# Side chains at the interface of a minibinder and a YraN family protein

The target was a YraN family protein from Coriobacteriia: MEELHAKATSVAAKFLERRGYEVLGTEIDTDAGIVDILAIDDNEDIVLVDVTVSALPSEGQHASSLSRDQRERQAAYVLAGGLTEGRADCTVRFDEIALVIVKDNRGFLRHHINCLGTTD

The starting design was a 63-residue minibinder: DPTKTVVVYVRYKGKDRVIRVKLPKDVRLLGVYQFGKYVVLRVIPRGKKRFRAIKIDIEDALQ

Modelled complex:
């Protein structure tokens, strides 16, 4: 599962790069857990991406186990660090990328932009 | 509002310190975090779904 998740994270990072994101790091340790991907989108927004991976048919799709509070602390932690050097005031959002692996090494990727918005 | 100032209590270099941070206009404070020499403020602009993170160097704020 850890090896599968690491591979899924690498695939998700490459997907983001192809979409014009700048990936600043992956699997970043924080005092509130691991940030799977830290990236900058084409609008200079800081994006924290949680990656989930599921393998069919024997497994249901896995959901993120991170709470809103954990993600919010992760964002503050990475902002205080060196990976975002030179950015003292930036817009931040949280995305999810879900990968589902099916038979024959096929799969699909769903990118949920701004999955923790403030509308609720 | 140029008078909208947040008072942040921090532990810095072994002492309790107070810094004053002027917030941008029309934001609501969502959280305050300290990591070493930095304070990060999370704010949400009125009517927006994405927050802003503002990083403050404590030494600069004490000057």
């Amino acid at each position: 599962m850890e090896e599968l998740h690491a591979k899924a994270t690498s695939v998700a990072a490459k997907f983001l790069e192809r979409r014009g994101y700048e990936v600043l790091g992956t699997e970043i340790d924080t005092d509130a857990g691991i940030v799977d991907i830290l990236a900058i989108d084409d609008n200079e927004d800081i994006v924290l991406v949680d990656v989930t991976v599921s393998a069919l048919p024997s497994e249901g799709q896995h959901a993120s186990s991170l709470s809103r509070d954990q993600r919010e602390r992760q964002a503050a932690y990475v902002l205080a660090g060196g990976l975002t050097e030179g950015r003292a005031d930036c817009t931040v959002r949280f995305d999810e990328i879900a990968l589902v692996i099916v038979k024959d090494n096929r799969g699909f990727l769903r990118h949920h932009i701004n999955c923790l918005g403030t509308t609720d | 509002d140029p008078t909208k100032t947040v008072v942040v209590y921090v532990r810095y270099k072994g002492k309790d310190r107070v810094i004053r941070v002027k917030l941008p206009k029309d934001v609501r404070l969502l959280g305050v975090y300290q990591f070493g020499k930095y304070v990060v403020l999370r704010v949400i602009p009125r009517g927006k779904k994405r927050f802003r993170a503002i990083k403050i160097d404590i030494e600069d704020a004490l000057q």

The site combined a target helix, including Glu72 through Ala80, with a neighboring strand, Asp89 through Phe94. The binder's third and fourth strands faced the helix, while its fifth strand and the preceding loop made backbone hydrogen bonds to target Ala88, Cys90 and Val92.

Every structure and binding effect described here was computed, not measured. Each mutant was built from and compared with the working design, the highest-ranked sequence up to that point.

## The sheet face and its edge

The first mutant was Tyr33→Met/Val40→Arg/Ile44→Met. In the binder's sheet, Tyr33 had rested against target Arg73 and Ala76, Val40 against Ala76, Leu79 and Ala80, and Ile44 against Thr118. The mutant ranked lower and was discarded. It could not be placed reliably on the target. A long, charged arginine facing a nonpolar patch was a plausible cause, but the three edits were not separated.

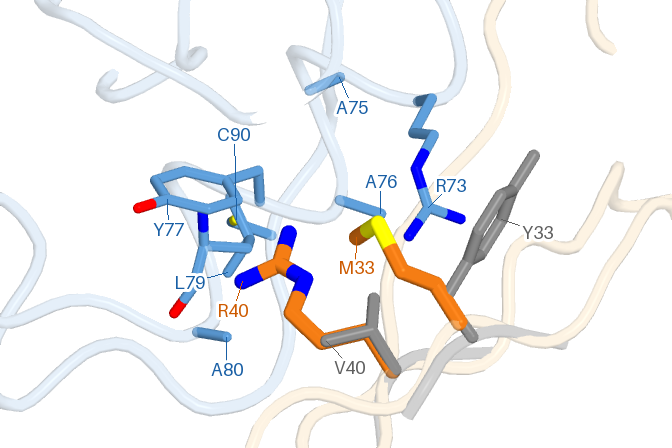
Tyr33→Met and Val40→Arg are overlaid on the earlier pose near target Arg73, Ala76, Leu79 and Ala80, with old side chains gray, new ones orange and target residues blue. Each close-up shows one of several predicted models, with close polar atoms joined by dashes; the discussion ignores those that don't recur across predictions.

Arg52→Asp changed a fifth-strand residue that had formed a salt bridge with target Asp89. The edit was expected to hurt, so arginine stayed. No dependable binding geometry emerged, probably because an attractive charge pair had become two repelling carboxylates.

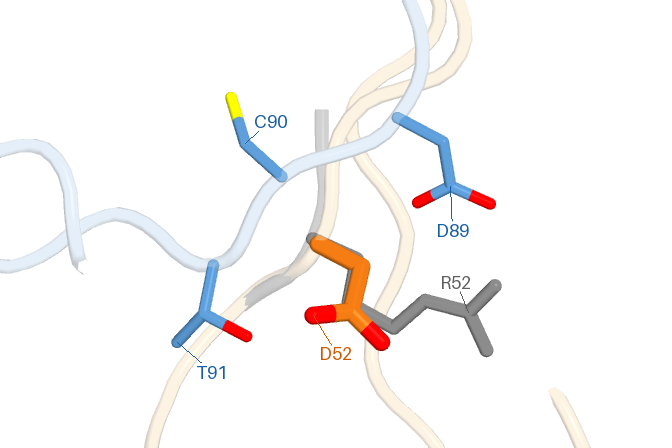
Arg52→Asp is overlaid on the earlier pose beside target Asp89, Cys90 and Thr91.

Arg50→Asn altered the binder's loop, where arginine had made a salt bridge with target Asp45 and lain against Thr91 and the similarly charged Arg93. The modelled interaction got stronger, and this mutant became the working design. Asn50 hydrogen-bonded to target Asn114, and binder Arg52 gained contact with target Cys90. The new bond and relief from repulsion apparently outweighed the lost salt bridge.

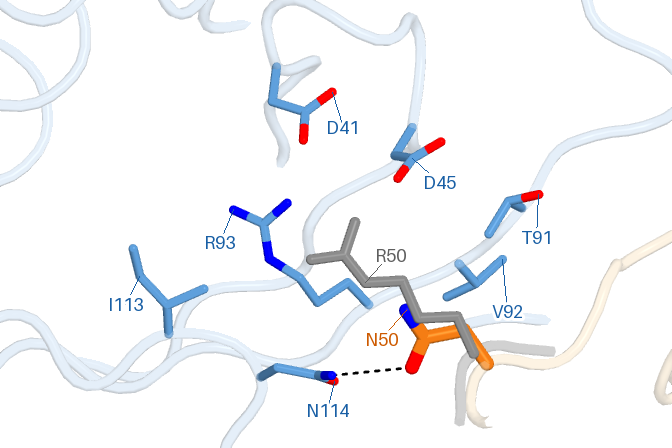
Arg50→Asn is shown with target Asp45, Thr91, Arg93 and Asn114.

Tyr33→Phe removed the hydroxyl from the third-strand ring that lay on target Arg73 and Ala76. This mutant ranked far lower, and tyrosine was retained. The complex had no trustworthy pose. The hydroxyl may have suited this partly charged stretch of helix, although no hydrogen bond had been evident to explain so large an effect.

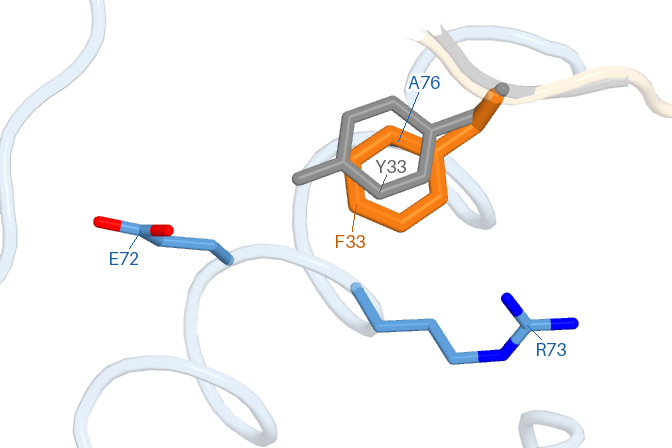
Tyr33→Phe is shown beside target Glu72, Arg73 and Ala76.

## The margins of the sheet

Ile44→Arg replaced a fourth-strand residue that had no persistent target contact in the working design of that stage. The result was inferior by the score and was set aside. Arg44 did form a salt bridge with target Asp120. Exposed charge pairs often barely repay the cost of shedding water and ordering a flexible side chain, which may have applied here.

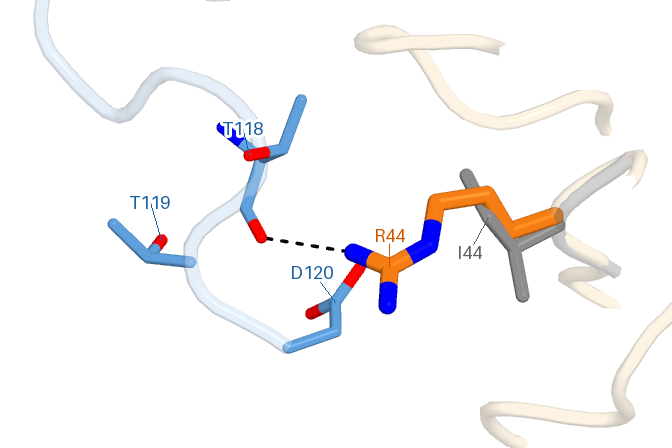
Ile44→Arg is shown near target Thr118, Thr119 and Asp120.

Gly31→Lys added a side chain at a third-strand position that had made no lasting contact with the target. The modelled interface deteriorated, so glycine remained. Lysine found no regular partner either, while binder Arg52 lost contact with target Cys90, and binder Ala53 with target Leu79. The effect therefore seemed indirect.

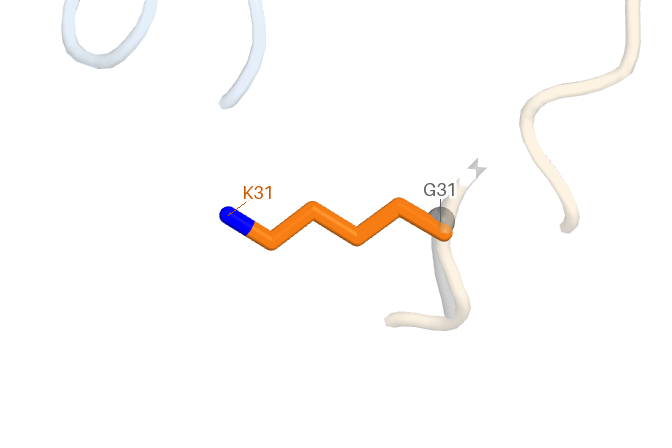
Gly31→Lys is shown with no target residue close enough to draw.

## The pairing strand and its loop

Asn50→Tyr/Ala53→Leu enlarged two binder residues. Asn50 had hydrogen-bonded to target Asn114, while Ala53 had touched target Leu79 and paired with the backbone of Cys90. The mutant ranked higher, and both edits were carried forward. Tyr50 lay against target Thr91, Arg93 and Asn114. Leu53 kept alanine's contacts and also reached target Ala75 and Val92. It probably filled nonpolar space between the target's helix and strand, although this pair alone could not assign the credit.

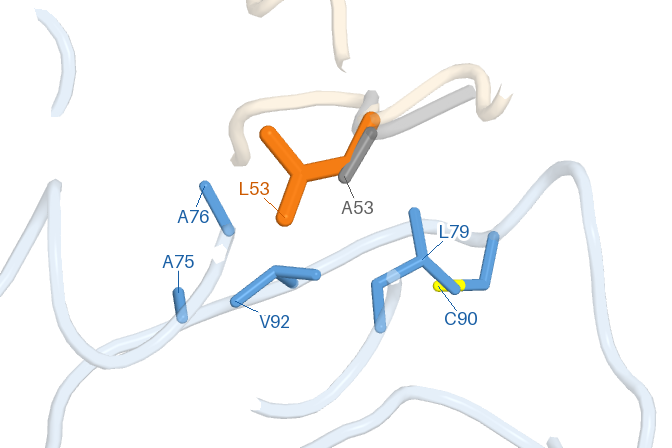
Ala53→Leu is shown among target Ala75, Leu79, Cys90 and Val92.

In Val39→Ala/Ile44→Arg/Tyr50→Asn, the old fourth-strand valine had lacked a steady target partner, Ile44 had been touching target Thr118 again, and Tyr50 had covered target Thr91, Arg93 and Asn114. The modelled interface improved, making this the working design. Asn50 recovered its hydrogen bond to target Asn114. Binder Tyr33 gained contact with target Glu72, and binder Arg52 with target Cys90 and Thr91.

Against these gains, binder Lys49 lost a backbone hydrogen bond to target Thr118, and Arg44 sat near the positive target Arg68. Ala39 remained uninvolved. No single edit could be credited, particularly as Arg44 alone had ranked lower earlier.

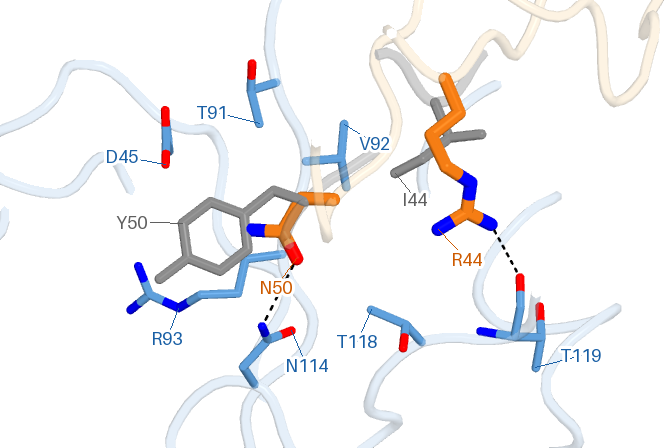
Tyr50→Asn and Ile44→Arg are shown with target Thr91, Arg93, Asn114 and Thr118.

## In and around the helix-binding face

Asp60→Glu lengthened an acidic residue in the binder's own helix, which had not engaged the target. The ranking was essentially unchanged, and aspartate was kept. Glutamate also made no stable contact, as expected for a conservative edit outside the interface.

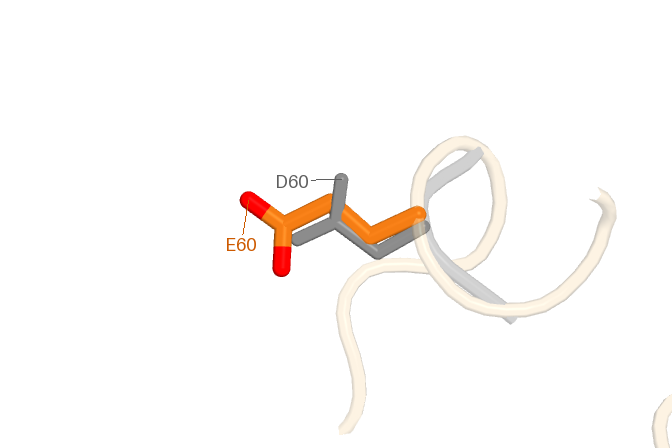
Asp60→Glu is shown with no target residue within drawing range.

Val27→Thr/Tyr33→Phe/Phe51→Pro combined third-strand and loop edits. Val27 had no regular target contact, and Tyr33 had lain on target Glu72, Arg73 and Ala76. Phe51 had touched target Glu72, Val92 and Phe94, with a backbone hydrogen bond to Val92. The modelled interaction got weaker, and the mutant was dropped.

Thr27 stayed out of contact, and Phe33 kept tyrosine's partners. Pro51 retained only the backbone bond, while binder Arg52 shifted its packing from target Thr91 to Asp89. Given the earlier Tyr33→Phe result, the missing hydroxyl was a reasonable suspect, though not an isolated one.

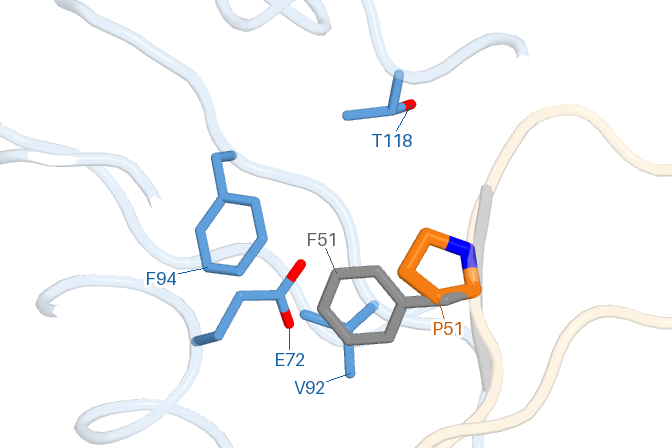
Phe51→Pro is shown with target Glu72, Val92, Phe94 and Thr118.

Arg42→Leu replaced a fourth-strand arginine that had both leaned on target Glu72 and formed a salt bridge with it. By the score this mutant was far inferior, and it was not adopted. Leucine still touched Glu72 but could not pair with its charge, the likeliest reason for the decline. Binder Phe51 also traded its packing against target Glu72 and Val92 for Leu116, and binder Asn50 gained a hydrogen bond to target Asp45.

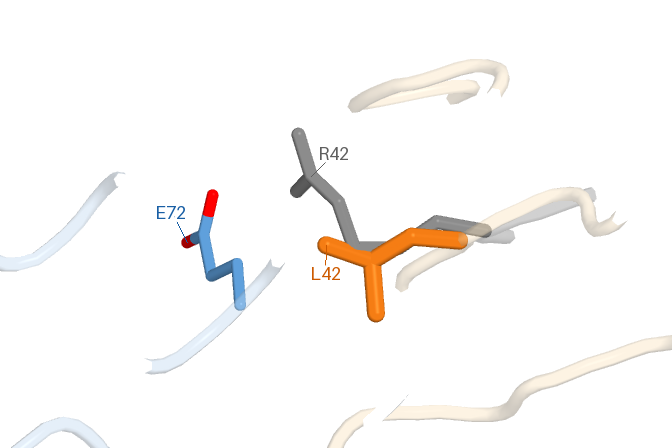
Arg42→Leu is shown next to target Glu72.

Gln34→Phe/Phe35→Leu changed neighbors on the third strand. Gln34 had only grazed target Arg73, whereas Phe35 had spread across Arg73, Ala76, Tyr77 and Ala80. The modelled interface deteriorated sharply, and neither edit was kept. Both new residues had the same partners as before, and binder Tyr33 gained a hydrogen bond to target Glu72. However, target Ala80 lost its contact with binder Val40 and its hydrogen bond from binder Lys55. Leucine perhaps covered the helix less well than a flat ring, though Phe34 could also have contributed.

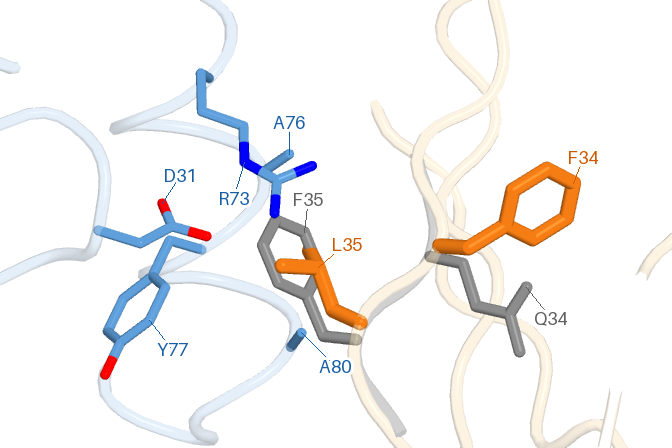
Gln34→Phe and Phe35→Leu are shown with target Arg73, Ala76, Tyr77 and Ala80.

## The strands around the helix–strand junction

Val43→Thr introduced a hydroxyl at a fourth-strand position with no sustained target contact. The edit was expected to hurt greatly, so valine stayed. Threonine did not engage the target either, and binder Arg52 lost its packing against target Cys90 and Thr91. These contacts hardly explained the size of the effect; a polar group may have unsettled the binder's own core.

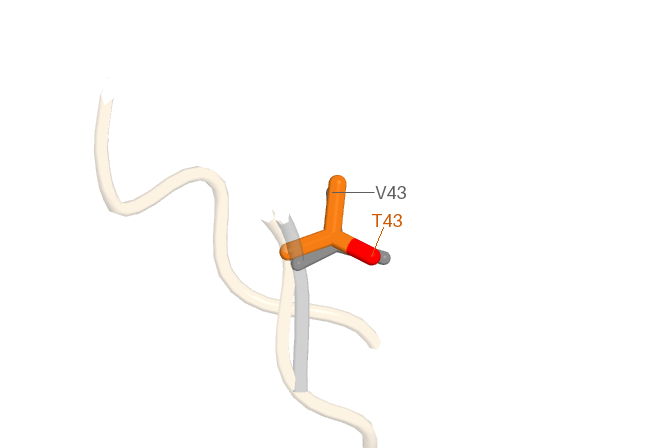
Val43→Thr is shown with no target residue near enough to include.

Leu53→Val shortened the fifth-strand residue that had touched target Ala75, Leu79 and Val92 and bonded to the Cys90 backbone. The modelled interaction got much weaker, and leucine was retained. No convincing pose was found. Since the smaller alanine had supported a pose in earlier designs, valine's branching next to the backbone may have mattered as well as its shorter reach.

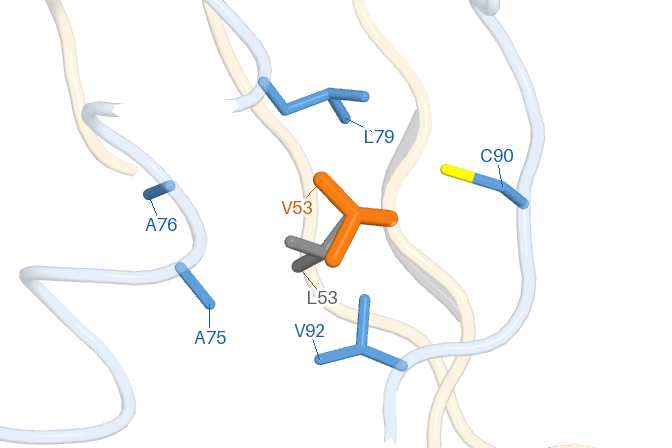
Leu53→Val is shown among target Ala75, Leu79, Cys90 and Val92.

Val40→Arg, now made alone, replaced the fourth-strand valine that sat against target Ala76 and Ala80. It ranked far lower and was rejected. As with the earlier mutant containing this edit, the binder's placement was uncertain. The two target alanines probably offered neither room for arginine nor a partner for its charge.

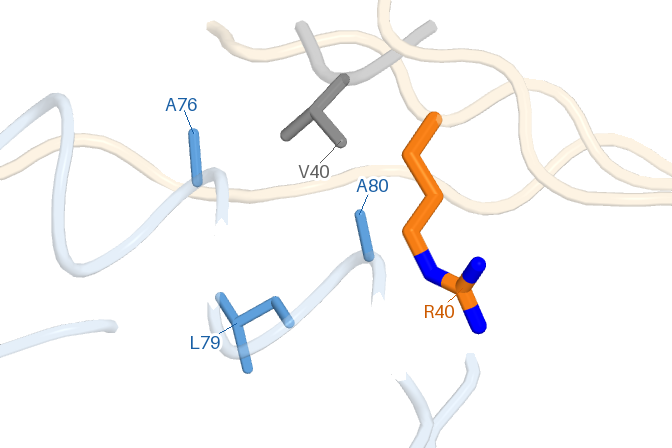
Val40→Arg is shown facing target Ala76, Leu79 and Ala80.

Gly31→Lys/Phe51→Pro changed the glycine that lacked a target partner and the loop residue that had contacted target Glu72, Val92 and Phe94. The mutant ranked about level with the working design, which stayed in place. Lys31 made no consistent contact, Pro51 kept only the backbone bond to target Val92, and binder Arg52 lost contact with target Cys90 and Thr91. The Phe51 ring thus seemed dispensable in this setting. The contacts did not explain why Lys31, unfavorable earlier, was tolerated here.

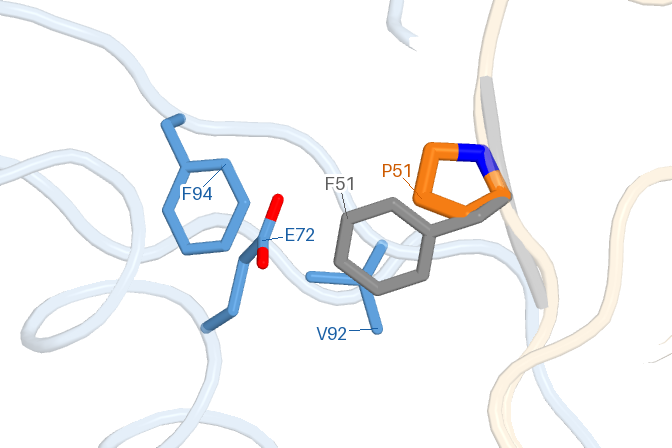
Phe51→Pro is shown beside target Glu72, Val92 and Phe94.

## The interface as a whole

The best design overall carried Val39→Ala/Ile44→Arg/Arg50→Asn/Ala53→Leu. It ranked far higher than the start, and its interface was predicted with confidence.

Its sequence was: DPTKTVVVYVRYKGKDRVIRVKLPKDVRLLGVYQFGKYAVLRVRPRGKKNFRLIKIDIEDALQ

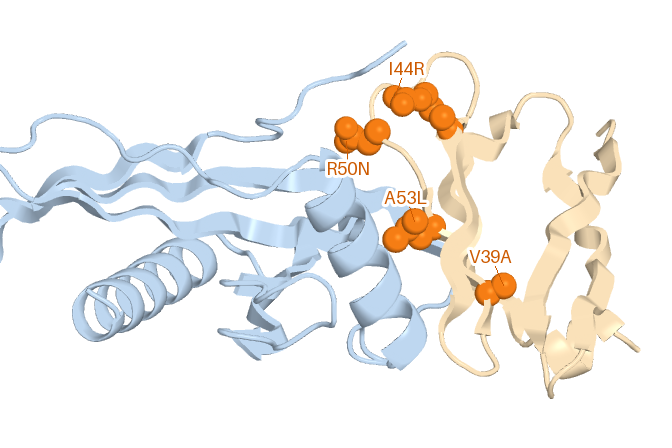
The whole final complex is shown with the target pale blue, the binder pale orange and the side chains that differ from the start as orange spheres.

Against the target helix, the predictions favored a binder with tyrosine at 33, a compact nonpolar residue at 40 and arginine at 42 to pair with target Glu72. Phenylalanine at binder position 35 also appeared preferable, although it was only tested alongside another edit.

Along the target strand, they favored backbone pairing through binder positions 51, 53 and 55, a positive residue at 52 for target Asp89, and leucine at 53 to reach target Ala75, Leu79 and Val92. At binder position 50 they preferred neutral, hydrogen-bonding asparagine to arginine. Binder Ala39 and Arg44 were carried along without evidence of individual benefit.

The predictions argued against a binder with a bulky charge at 40, an acid at 52, leucine at 42, valine at 53 or no hydroxyl at 33. They also favored keeping position 43 nonpolar, even though it made no steady contact with the target.